The target was the putative MSV199 domain-containing protein 146R of Invertebrate iridescent virus 6. Its site was a broad, largely hydrophobic surface of helices and loops, with scattered charged residues.

Target sequence: MRKGYIYVIENNFDNHVYIGSTVDSLENRFRRHKADALKRPSCLFHTYMKKHGVDNFVIKLLKEVEIISILDLHLLEQNFIKDYGTLNTLHGKLKNLEINDKPTNVVLSKQTPFFTTIEPNIVKTEDVLKEITTNPSISLKELIDIFIEEEQNFGTILNEMTCQHKIYISKKLLKWIGYEGDYKKQRDSFKKLLKRHNIDFEELKSNDIECENYPEIKVDMANLSNGVISQSKWLILNIYNFKYI

Starting minibinder, 68 residues in three helices: SKKSLEYKKKYEKFLDVMLIYAEYTDDEDQIKFLKKKRKKIKSGKISDDDVRLEKFKALPIVIEDDNQ

In silico complex, binder last:
């Protein structure tokens, strides 16, 4: 077993706090936070420290625990973030874990105004940064799925259409980029758009073995006649054909 | 048209999330690329097909992030 620490970083000008955990000393962890804020601010908290001056912040111990694994420390940290972390923006990703909530012996203010004003067409920077800082391993796909309601399951759909550096231009993808109506017409319109911009593409026949790399091709076949399927070509793009244009 | 405006707003939200992530990760090349795309869309001189293409051209950033 090893020791782990839950800490709070406070300031001298408002009630906002950052909750963190470490198996290192608080002094070493705090030094790294200040250095990151000055040199390479990578999260809401670092940006906040830089804006207000790193010397206006202090670190305090909230709890010392004996842990078997780092995961146990992170689960405990999430409980403190949930209750107190106003500068921690990613805490929502762990809400789906079943957590025994016993916040004990924490002296900080336990409440911030929970206010969600959702403008249908606006993504708030502070909300995105809160999500990122709460879950530092969050992917861009996961962020898109969280904040872009009309893109529900975007990450899952994208995984079903990609193989390494190639993407299948599926019915779902054409709808996502803004086409409506008949899939064949939209695919043909998209091909014209690609040709106009000199973007190379591949076309697979329905019996090509390479179709097995793209499970969504079978989904898109599902409601087509055998005659239509045999004449269809399935559009594949290499992402490097358009990445840097 | 109403559809064109709605589609453009959806793409602007997509770009905003990507730009916040790129700024958080301090990816200078992606920040420059995404700011350029955002300016192009906000100019209002881009057709619906061009907006569709620009949205599609942002996908490699997401795909490469997922691969590494």

None of these binders was made or tested, and all structures and binding outcomes were computed. Each step altered the parent, meaning the best design so far. Changes always refer to the binder, and any residue numbered above 68 belongs to the target.

## Step 1: Y7->L/K55->M/L59->M

For this binder, Y7->L/K55->M/L59->M was predicted to help binding greatly. In helix 3, M55 gave up lysine's salt bridge to target E151 and lay against W176 and I177. M59 kept leucine's hydrophobic partners and added target L158. In helix 1, L7 only grazed target I177 and G178, where tyrosine had packed and hydrogen-bonded.

Flexible, nonpolar methionine may have suited the surface around W176, but the binder also shifted, and no change was tested alone. This design became the parent.

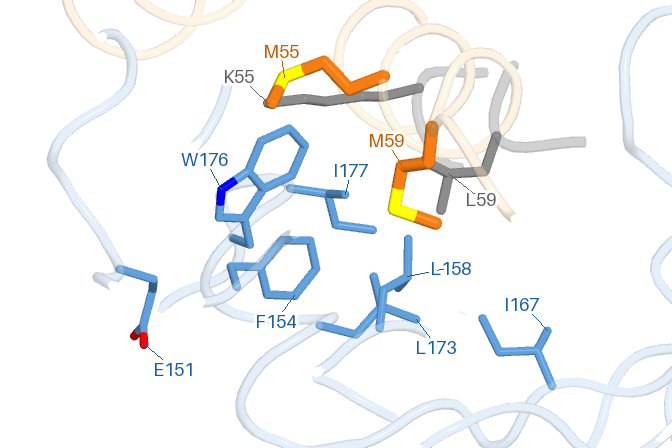
K55->M and L59->M near target E151, L158, W176 and I177, with old side chains gray, new ones orange and target residues blue. Each close-up shows one of several predicted models, with close polar atoms joined by dashes; the discussion ignores those that don't recur across predictions.

## Step 2: F33->W/R52->Y/L53->Y

With F33->W/R52->Y/L53->Y, the modelled hold on the target was neither tighter nor looser. In helix 3, Y52 spread over target I177 through Y179, and Y53 added L193 and F242. However, arginine's hydrogen bond to the target G178 backbone disappeared, as did contact between position 33 in helix 2 and target Y244. Gains and losses may have cancelled, and the parent stayed.

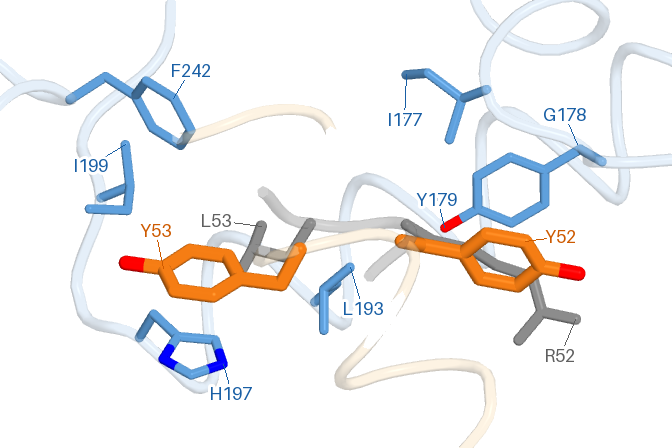
R52->Y and L53->Y beside target G178, Y179, L193 and H197.

## Step 3: L7->I/K13->W/Y21->V

For L7->I/K13->W/Y21->V, all in helix 1, the computed binding verdict was neutral. I7 rested on target I177 and G178, while W13 covered N121 and I122 as well as V123. As the binder moved, V21 left tyrosine's partners, target L140 and L143, for L71 and L75. This apparently exchanged one set of packing contacts for another, and the parent was kept.

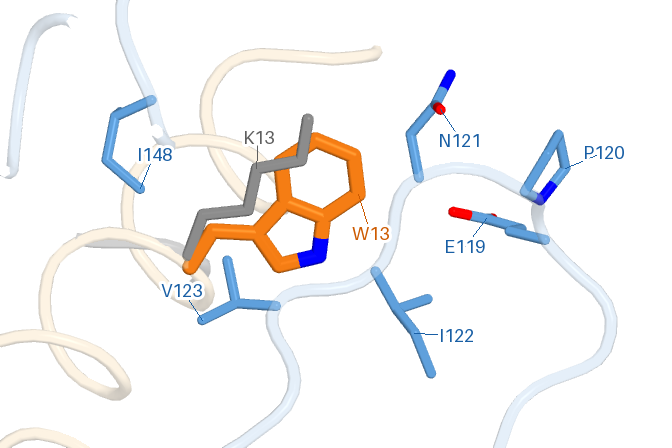
K13->W by target N121, I122 and V123, with the old binder overlaid on the new pose.

## Step 4: L7->R/K13->N

Predicted binding of the L7->R/K13->N variant showed a loss relative to the parent, which remained in place. R7 hydrogen-bonded to the target backbone at G178, and N13 did so at V123. Yet the binder shifted, separating its M55 from target I177 and its I61 from target F242. New hydrogen bonds must compete with water, and these may not have repaid the lost packing.

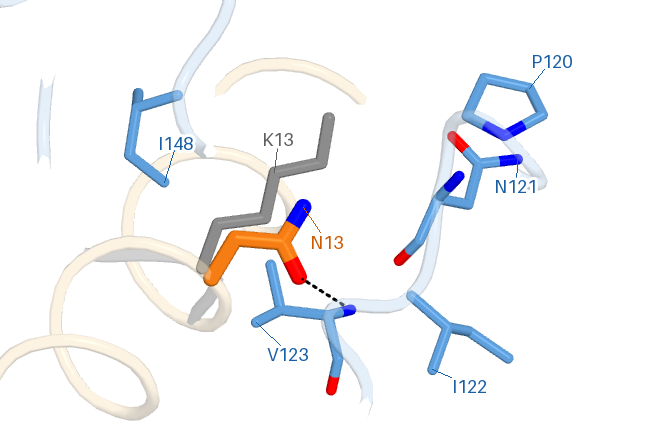
K13->N near target I122 and V123, with the old binder overlaid on the new pose.

## Step 5: F33->Y/P60->I

In this binder, F33->Y/P60->I was expected to help binding. Proline had sat against target L140, K141 and I144. In the new pose, I60 faced target I239 and F242, and binder V62 took over proline's former partners. Y33 made no lasting contact.

Proline disrupts helical hydrogen bonding, so isoleucine plausibly let helix 3 fit both hydrophobic patches, although its effect was not isolated. Both changes were carried forward.

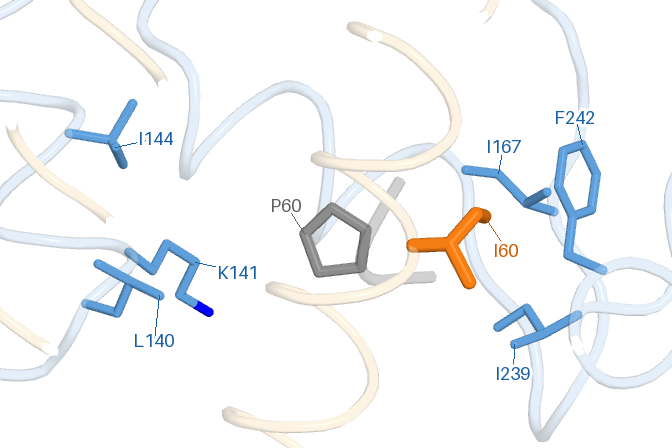
P60->I among target L140, I144, I239 and F242.

## Step 6: Y24->E/T25->Y

The changes were Y24->E/T25->Y, and the predicted hold was looser. In helix 1, Y24 had covered target L129 and I132, whereas glutamate reached only I132. Unlike threonine, Y25 found steady partners in target I70, H74 and the P136 backbone. Replacing a ring with a charge on a nonpolar patch may have outweighed that gain. Neither change was kept.

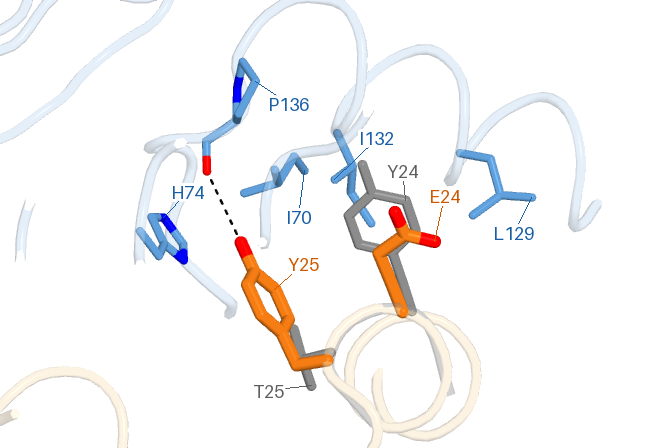
Y24->E and T25->Y near target I70, H74, L129 and I132, with the old binder overlaid on the new pose.

## Step 7: V17->I/M55->K

For V17->I/M55->K, the modelled binding verdict was unfavorable. I17 in helix 1 traded target I144 for I148. K55 still lay on target W176 and I177 and hydrogen-bonded to the W176 backbone, while binder K10 lost its own bond to that backbone and its packing on target I148 and W176. The restored lysine may have displaced K10, though the two changes were not separated. The parent stood.

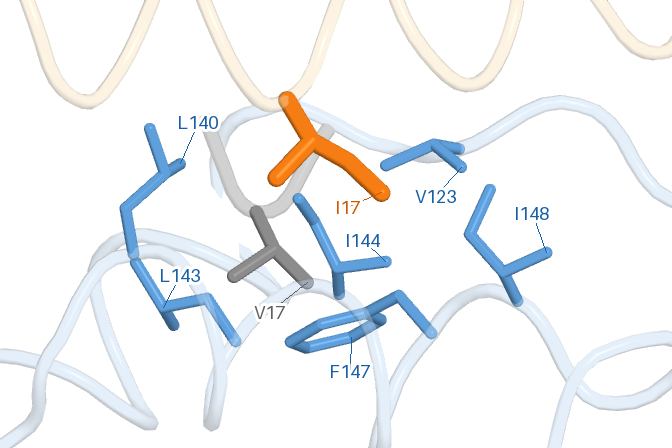
V17->I amid target V123, L143, I144, F147 and I148.

## Step 8: K9->M/K10->E/Y21->M

When binding was computed for K9->M/K10->E/Y21->M, the result was a large loss relative to the parent. K10 in helix 1 had packed against target I148 and W176, bonded to the W176 backbone and formed a salt bridge with E150. Glutamate lost all of this and sat near the likewise negative target E151.

M9 and M21 retained their predecessors' partners, making the charge reversal the likeliest cause. The variant was dropped.

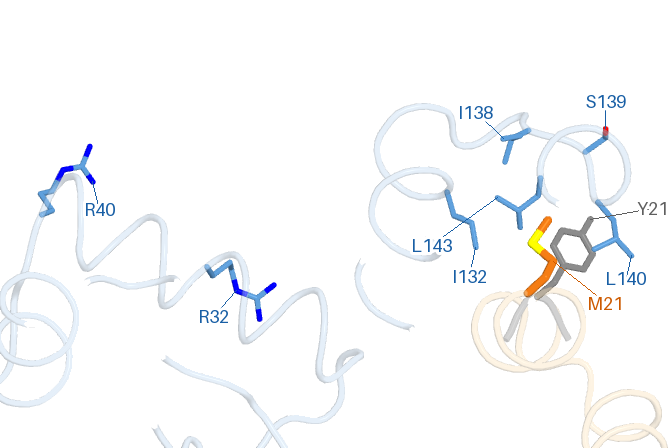
Y21->M beside target I132, L140 and L143.

## Step 9: F14->V/T25->N/R52->L

For this binder, F14->V/T25->N/R52->L was predicted to hinder binding slightly. F14 in helix 1 had spanned target I144, I148, F154 and W176, but the smaller valine reached only I148. L52 exchanged a hydrogen bond to the target G178 backbone for more packing nearby, and N25 scarcely met the target. Lost aromatic bulk could explain the small decline. The parent was retained.

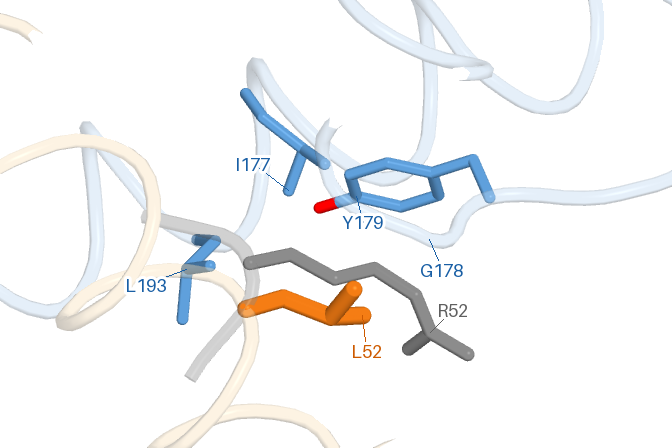
R52->L near target I177, G178 and Y179.

## Step 10: E12->L/V17->I/E64->K

With E12->L/V17->I/E64->K, the computed hold was tighter. L12 in helix 1 gave target I122 a nonpolar neighbor in place of an acid. I17 kept all of valine's partners and added target I148. Near the end of helix 3, K64 hydrogen-bonded to the backbones of target I239 and Y240, where glutamate had made only glancing contact.

All three entered the new parent. Since I17 also appeared in the unfavorable step 7, it could not simply be credited with the gain.

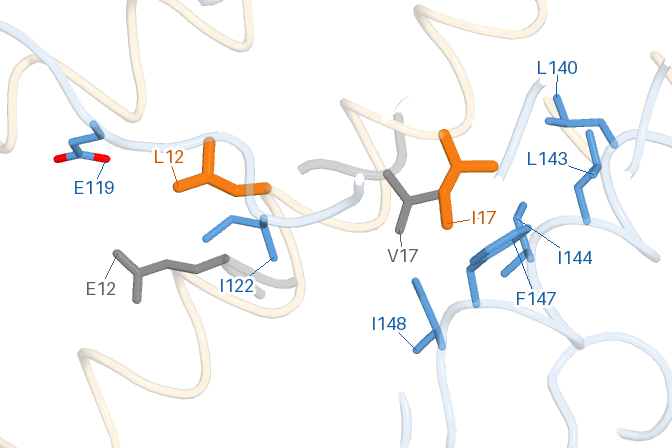
E12->L and V17->I with target I122, L143, I144 and I148.

## Step 11: K8->R/I61->V/I63->N

The predicted binding verdict on K8->R/I61->V/I63->N was slightly unfavorable. Position 8 in helix 1 stayed clear of the target, and V61 in helix 3 kept target Y244 while adding K243. N63 hydrogen-bonded to target K141 and N159 but lost isoleucine's contacts with T162 and I239. That polar trade may have cost a little, as might packing lost at binder F14 and M59. The parent stayed.

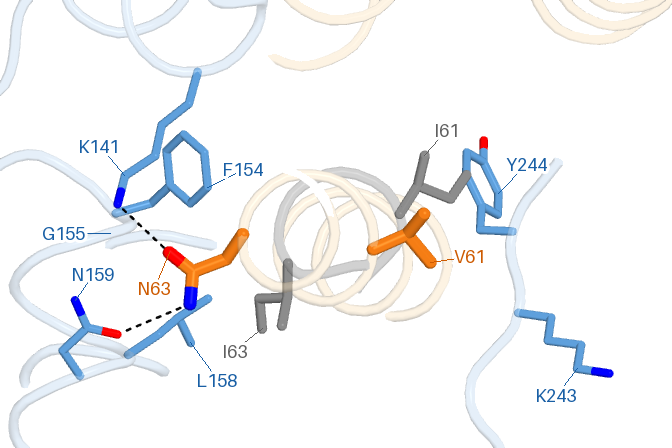
I61->V and I63->N near target K141, L158, N159 and Y244.

## Step 12: K35->E/K57->I/I63->N

Modelled binding of the K35->E/K57->I/I63->N variant was on a par with the parent, which was kept. I57 in helix 3 lay on target F242 and Y244 just as lysine had, suggesting that this contact needed no charge. N63 retained only target L158, while E35 in helix 2 gained a hydrogen bond to target Q111. This bond and new contacts along helix 1 perhaps offset the lost packing.

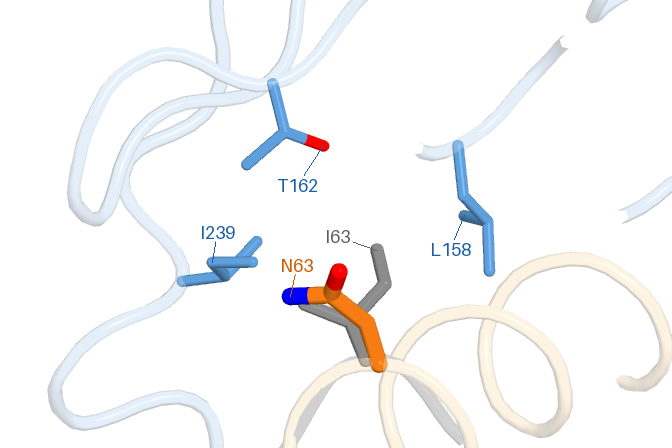
I63->N by target L158, T162 and I239, with the old binder overlaid on the new pose.

## Step 13: L12->E/Y33->F/K64->L

In this binder, L12->E/Y33->F/K64->L was predicted to be binding-neutral. E12 lost touch with target I122. F33 stayed on target Y244 and I245 but lacked the hydroxyl that, in the parent, bonded to the Y244 backbone. L64 replaced hydrogen bonds to target I239 and Y240 with packing. The lost interactions thus seemed dispensable or replaceable, and the parent was unchanged.

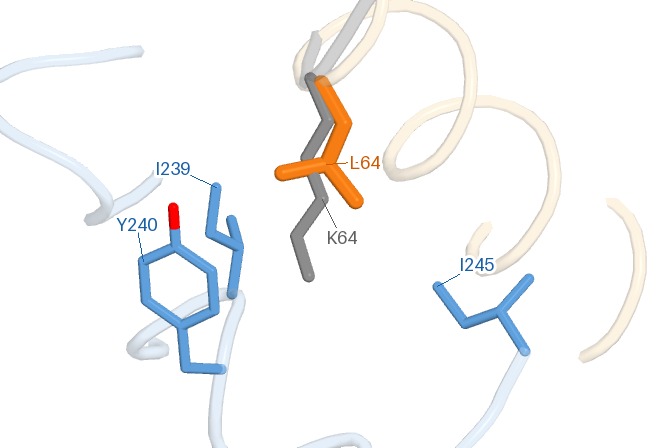
K64->L near target I239, Y240 and I245, with the old binder overlaid on the new pose.

## Step 14: K10->A/K64->M

The changes were K10->A/K64->M, and the expected hold was far looser. Short, uncharged alanine kept none of K10's contacts with target I148, E150 and W176. The binder shifted, and M64 left target I239 and Y240 for L90 and K93. Because losing K64 had been tolerated in step 13, while step 8 had also removed K10 and fared very poorly, position 10 was the likelier cause. The variant was discarded.

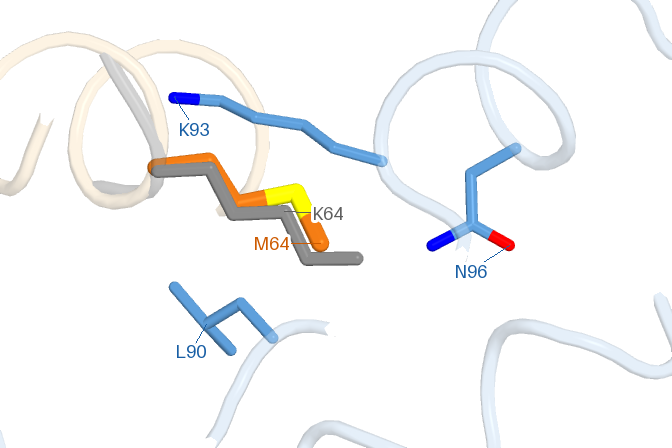
K64->M near target L90, K93 and N96, with the old binder overlaid on the new pose.

## The final design and its lessons

The best design came from step 10 and was predicted to bind far better than the start. It carried Y7->L/E12->L/V17->I/F33->Y/K55->M/L59->M/P60->I/E64->K.

Final sequence: SKKSLELKKKYLKFLDIMLIYAEYTDDEDQIKYLKKKRKKIKSGKISDDDVRLEMFKAMIIVIKDDNQ

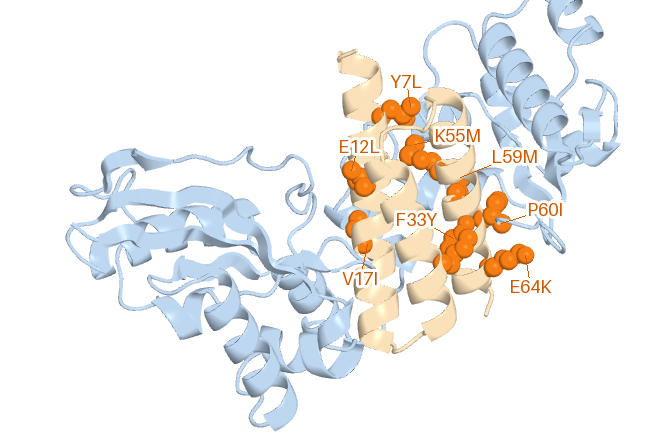
The final complex, with the target pale blue, the binder pale orange and side chains that differ from the start as orange spheres.

The predictions favored an interface carried by hydrophobic faces on helices 1 and 3. In helix 1, that meant an aromatic ring at position 14 against target I144, F154 and W176, a branched aliphatic residue at 17 against V123, L143 and I148, and binder I20, Y21 and Y24 covering the region of target L129, I132 and L140. They also favored lysine at 10, pairing with target E150 and reaching the W176 backbone.

In helix 3, the preferred designs had methionines at 55 and 59 near target W176 and I177, isoleucine at 60 against I239 and F242, and aliphatic residues at 62 and 63 on L158. Binder F56 nestled among target I169, L173, F190 and L237, though it was never varied. Positions 12, 33, 57 and 64 appeared more permissive.

Since changes always came in groups, these preferences remained inferences. The predictions argued most strongly against removing or reversing the charge at binder position 10, and more tentatively against proline at 60, lysine at 55, an acid at 24 or a small side chain at 14.